Client: How does a small helical binder hold a site that mixes greasy side chains, acidic groups and exposed loop backbone? The target is a DUF2384 domain-containing protein from Burkholderiaceae.

Target sequence: MQTIEFKPSGSVAPRNRYLDSLSDVLNADIRSGADLVALAVERLPADTMERLLHAGLVWDEISFIIPRRTLSHRRERGESLTVDESDKAIRLARILAQAISTFGEADRALAWLRAGQQRFAGKSPLELAGTEQGARLVEEELLQIDEGYFA

Starting minibinder: DDEEAFRRLQERVREVGRRYGDPALDFAFYRQLRRSAETVTIEEAEAFFDRFVERYRAYRRRRQ

The predicted pose of the binder on its target:
Amino acid sequence: MQTIEFKPSGSVAPRNRYLDSLSDVLNADIRSGADLVALAVERLPADTMERLLHAGLVWDEISFIIPRRTLSHRRERGESLTVDESDKAIRLARILAQAISTFGEADRALAWLRAGQQRFAGKSPLELAGTEQGARLVEEELLQIDEGYFA
Amino acid sequence: DDEEAFRRLQERVREVGRRYGDPALDFAFYRQLRRSAETVTIEEAEAFFDRFVERYRAYRRRRQ
Repeated sequence: MQTIEFKPSGSVAPRNRYLDSLSDVLNADIRSGADLVALAVERLPADTMERLLHAGLVWDEISFIIPRRTLSHRRERGESLTVDESDKAIRLARILAQAISTFGEADRALAWLRAGQQRFAGKSPLELAGTEQGARLVEEELLQIDEGYFA
Repeated sequence: DDEEAFRRLQERVREVGRRYGDPALDFAFYRQLRRSAETVTIEEAEAFFDRFVERYRAYRRRRQ
């Protein structure tokens, strides 16, 4: 009898890894979608952009959130992101956290997020995340990688 | 041997992935297979491959 042994699954549930990553990027205790809604309404601090860069993203990947000159102005005045800018930052943070949870580590997650895909007409998941509809496609694809392409 | 047979199976998954332009398909195959058991026979892994590819192709047809 021929057998293949797999390494045991991690002891930490994927949902916890997702929430931990999301909370770290957003510098907040995130336990539910309601917490994300509250953060957008209350507006994220401008240093959220530095947190996204620290998470491994580069400016070209996050510039859709807020123009560089506008960000400089916000920082000079100690101002927060707007609600719209906060929504965009949260959307990207969700996708990054979900990818880290799916792939188990940031490097593999970022590699997948940056790879062009035929189903996206050669665009990467990260390029798609610049719009609400593109982000929804990325979130669905990550779910299918985890869940097995059912129905 | 078992490891070689499994590597060949994974390469077949990569070939399907390349045909559909899907760079994560072999990762998805491995992740989903390991969820089902701590160990599998080669025959079980090959049967899973057949079902996995069938599901994947159906998924891709629904999204066109």

Consultant: It has to cover the nonpolar patches while giving the polar groups partners. At the start, binder F27 lies against target F103 and I145, several binder aromatics surround target Y149, and arginines reach toward acids and backbone. All structures and binding effects here are predictions, not experimental results.

Client: What does R31D do?

Consultant: It brings a predicted loss. Binder R31, in helix 2, hydrogen-bonds to the backbone of target T102 and forms a salt bridge with target D146. The variant has no reliable placement, perhaps because such a short acid replaces neither interaction.

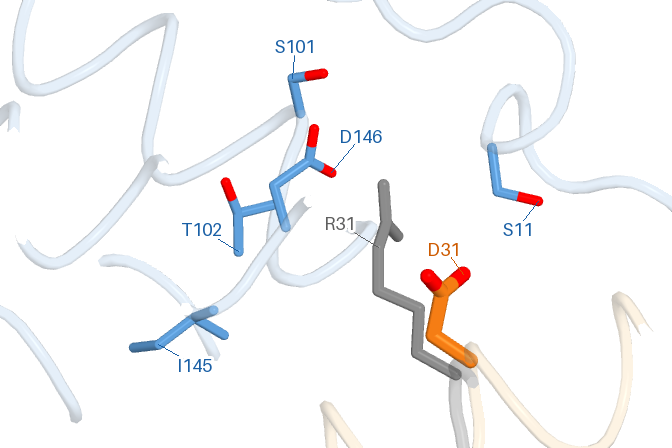
R31D near target T102 and D146, with the old side chain gray, the new one orange and target residues blue. Only one of the repeated predictions is pictured each time, with dashes for its possible hydrogen bonds; only those that persist from model to model count as bonds in the text.

Client: What about D2P/I42L/E43R?

Consultant: That variant is less likely to bind, by the model. Binder D2 in helix 1 and I42 in helix 3 hydrogen-bond with target Q2, which binder E43 only grazes. Proline may remove a useful polar contact, but the docking becomes uncertain and no mutation can be singled out.

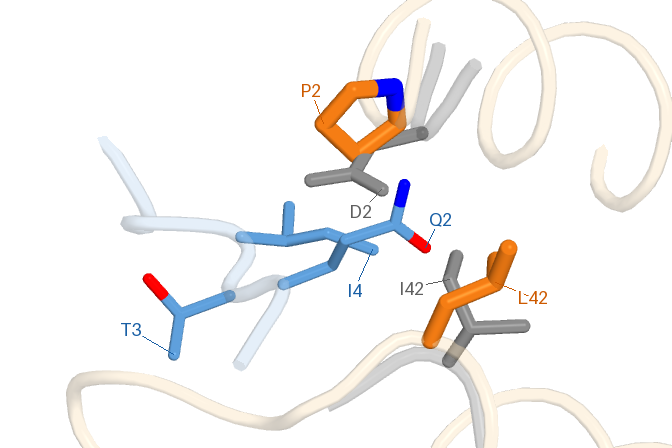
D2P and I42L beside target Q2, T3 and I4.

Client: And Y20H/R31E/E54R?

Consultant: The prediction is essentially unchanged, so the start remains the baseline. Binder E31 trades the bonds to target T102 and D146 for packing against target F103, while binder H20 and R54 make no lasting contact. The salt bridge thus seems dispensable in this combination, possibly because glutamate has enough length to pack.

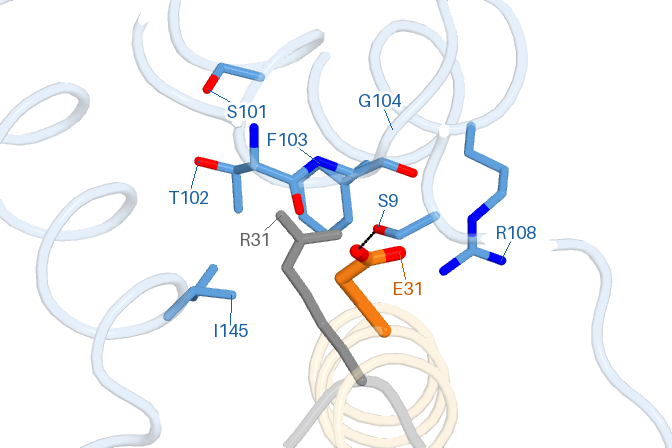
R31E among target T102, F103 and R108.

Client: How does R35Y/Y56D fare?

Consultant: The modelled interface deteriorates. Binder R35 in helix 2 bonds to the backbone of target D146, and binder Y56 in helix 3 bonds to target R119 and leans on target Y149. Losing either role could explain why the variant finds no convincing fit.

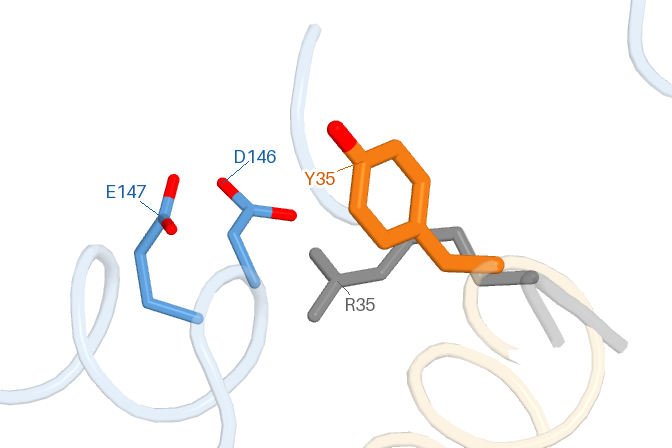
R35Y, overlaid on the earlier design's pose, near target D146 and E147.

Client: What happens with F52M?

Consultant: Binding becomes less likely, by the model. Binder F52 in helix 3 rests against target Y149, and with methionine the complex is poorly defined. A flexible chain probably supports that tyrosine less well than a flat ring.

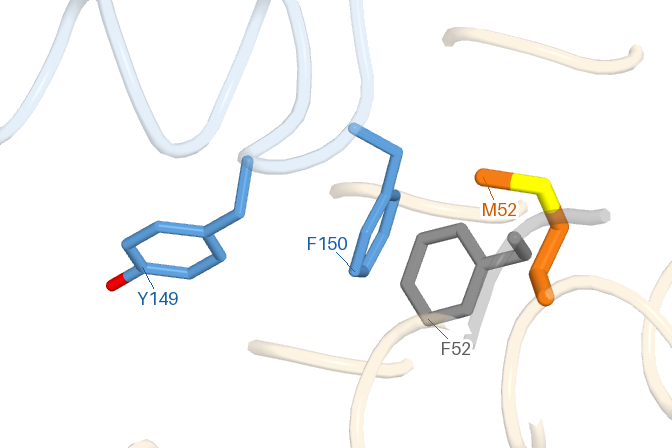
F52M next to target Y149 and F150.

Client: And G21D/A24L?

Consultant: This is a predicted loss, with no dependable docking. Binder loop residue G21 makes a backbone hydrogen bond with target Q118, and binder A24 in helix 2 meets target F103. Aspartate might strain the turn, or leucine might crowd the contact.

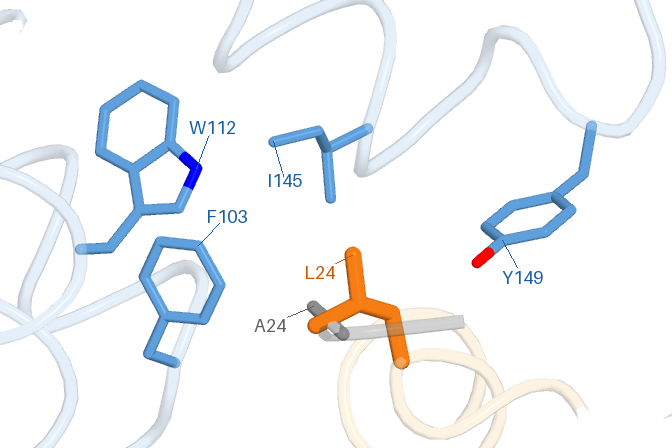
A24L among target F103, W112, I145 and Y149.

Client: What comes of R19E/R31K?

Consultant: The modelled interface improves, and this becomes the baseline. Binder K31 keeps arginine's bonds to target T102 and D146 and also packs against the latter. In helix 1, binder position 19 gives up a faint contact with target Q118. Elsewhere, binder R60 gains a salt bridge to target E141. Either mutation could be responsible.

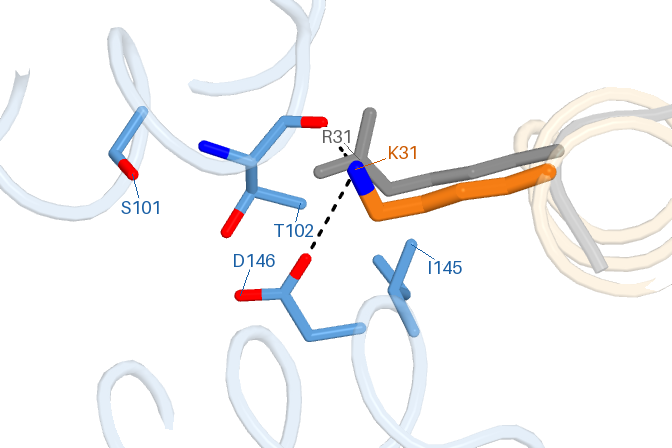
R31K beside target T102, I145 and D146.

Client: What does R34D do on that baseline?

Consultant: It gives a large predicted gain and is carried forward. Binder position 34 in helix 2 touches target F6 before and after, but the binding arrangement shifts. Binder P23 gains a backbone hydrogen bond with target I4 and packing on target A115, and binder A24 reaches target I145. Helix 1 lets go of target Q2 and I4, and binder L25 eases away from target Y149. The benefit probably comes from this rearrangement, since the local contact doesn't explain it.

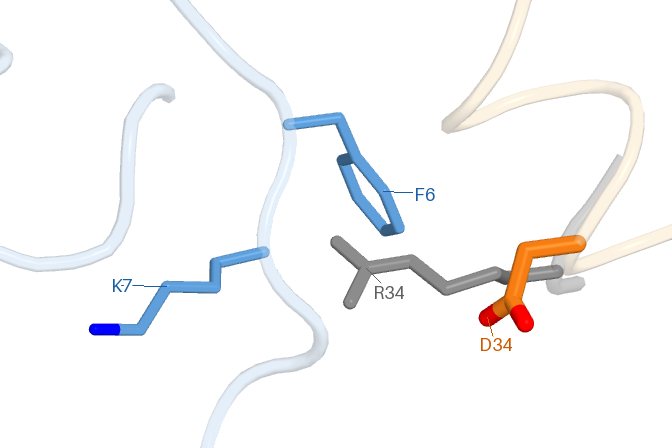
R34D near target F6 and K7.

Client: How about F27K/K31Q/D34N?

Consultant: The variant is far less likely to bind, by the model, and cannot be placed reliably. Binder F27 nestles among target I4, F6, T102, F103 and I145, where burying a lysine would probably be costly. However, binder K31 also loses its charge and D34 changes beside target F6, so the cause isn't isolated.

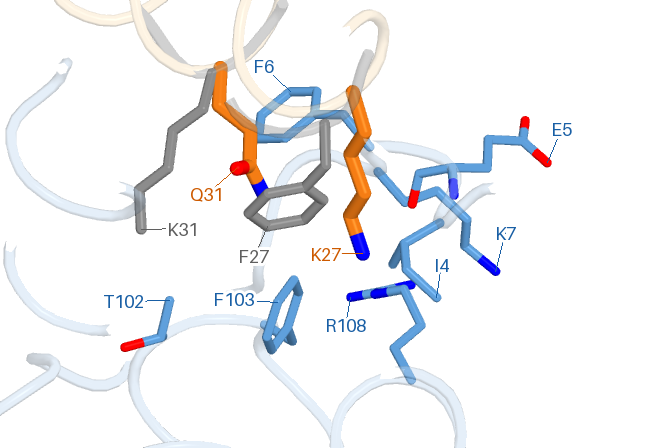
F27K and K31Q, overlaid on the earlier design's pose, near target I4, F6, T102 and F103.

Client: And Y30F/E43A/A45K?

Consultant: A predicted gain makes this the baseline. Binder F30 in helix 2 lies against target F6 as tyrosine does, while binder positions 43 and 45 in helix 3 have no stable target contact. Binder F27 picks up target R108, and binder K31 loses its packing against target D146. These contacts don't reveal which mutation helps.

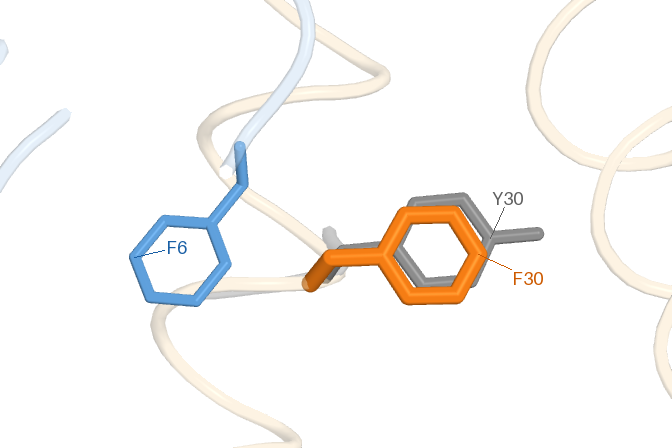
Y30F beside target F6.

Client: What about Q32H/Y59N?

Consultant: The modelled interface deteriorates sharply. Binder H32 in helix 2 adds hydrogen bonds to the target backbone, but binder N59 in helix 3 scarcely reaches target Q144 and Y149, which tyrosine covers. Binder R55 and R63 also lose their bonds to target G148 and E140, respectively. The losses along helix 3 may outweigh the added bonds.

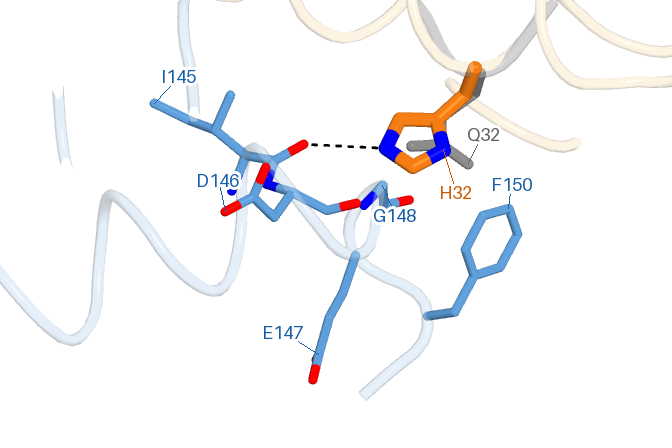
Q32H near target I145, D146, E147 and G148.

Client: What is the effect of F30M?

Consultant: It causes a large predicted loss. Methionine doesn't maintain the ring's contact with target F6, and binder F27 loses its backbone bond to target I4. A ring here plausibly helps hold the target's N-terminal segment in place.

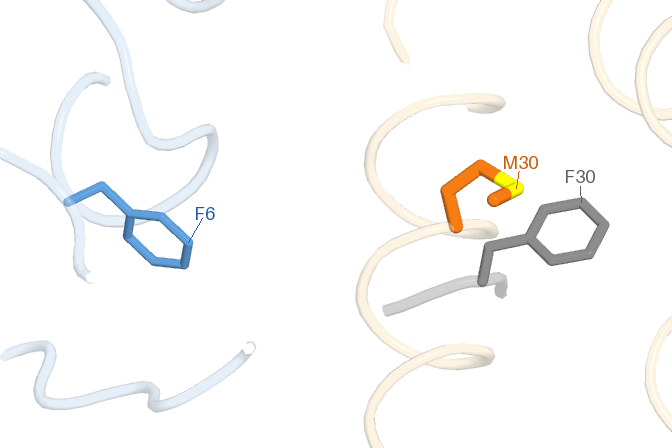
F30M beside target F6.

Client: And R55K?

Consultant: By the model, it is less likely to bind. Binder R55 in helix 3 bonds to the backbone of target G148 and lies along target Y149 and F150, whereas lysine merely brushes that glycine. The charge is the same, so arginine's reach and flat guanidinium group seem to matter.

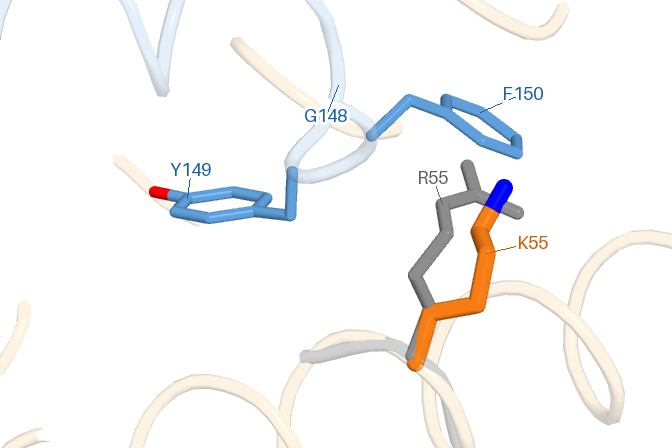
R55K near target G148, Y149 and F150.

Client: How does L25F/E44Q turn out?

Consultant: It is more likely to bind, by the model, and both mutations are kept. Binder L25 in helix 2 only skims target Y149, and neither new side chain contacts the target consistently. Binder A28 also loses contact with target I145. The contacts leave this gain unexplained.

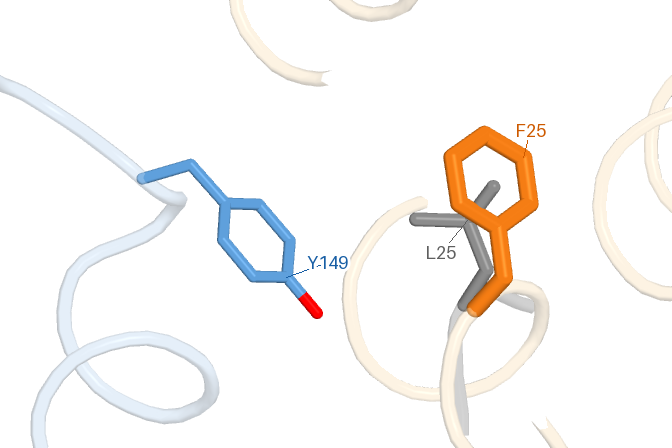
L25F with target Y149.

Client: What does F30Y do?

Consultant: It makes no appreciable predicted difference, so the baseline keeps F30. Either ring sits against target F6, suggesting that the hydroxyl matters little. That also cautions against crediting Y30F for the earlier gain.

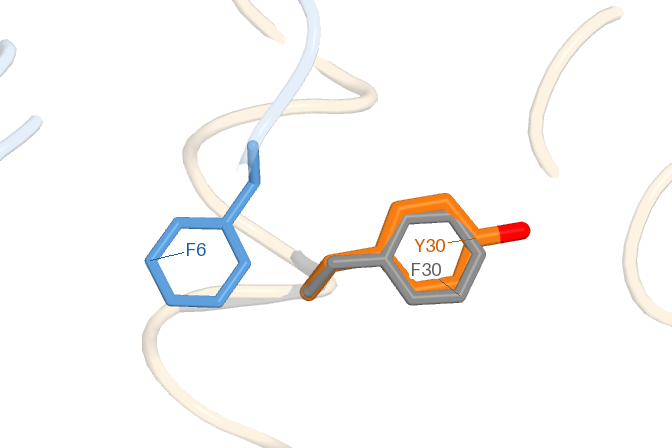
F30Y beside target F6.

Client: And R55Y/R62E?

Consultant: The predicted loss is large, and no trustworthy complex emerges. In the baseline, binder R55 engages target G148 through F150, and binder R62, further along helix 3, touches target A151. Tyrosine may not reproduce arginine's backbone bond, and glutamate may be repelled by the target's C-terminus, but their effects can't be separated.

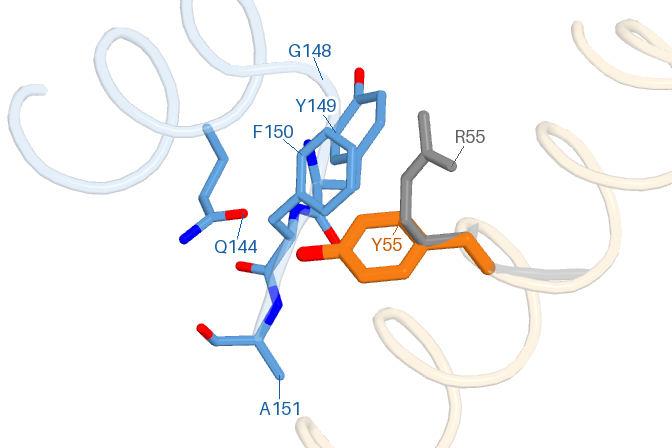
R55Y, overlaid on the earlier design's pose, near target G148, Y149, F150 and A151.

Client: Which design is best overall?

Consultant: It is the one carrying R19E/L25F/Y30F/R31K/R34D/E43A/E44Q/A45K. By the model, it is far more likely to bind than the start, and its interface is confidently predicted.

Final sequence: DDEEAFRRLQERVREVGREYGDPAFDFAFFKQLDRSAETVTIAQKEAFFDRFVERYRAYRRRRQ

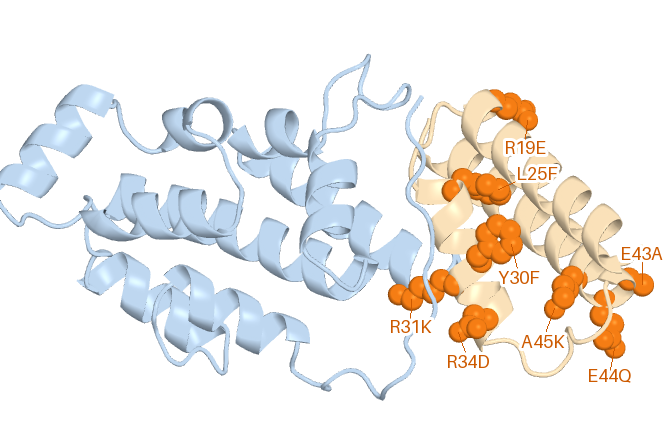
The final complex, with the target pale blue, the binder pale orange and side chains that differ from the start as orange spheres.

Client: So what does this target want from a binder?

Consultant: On binder helix 2, the predictions favor F27 in the hydrophobic patch around target F103 and I145, and phenylalanine or tyrosine at 30 against target F6. They prefer aspartate to arginine at binder position 34, in an arrangement where binder P23 and F27 make backbone bonds to target I4. Lysine at binder position 31 suits target T102 and D146, although glutamate is tolerated in one combination.

On binder helix 3, they favor aromatics at 52, 56 and 59 around target Y149, with arginine at 55 bonding to the backbone of target G148. Single mutations argue against methionine at binder positions 30 and 52, aspartate at 31 and lysine at 55. More tentatively, combined mutations argue against charge at 27, bulk at 24 and small polar replacements at 56 and 59.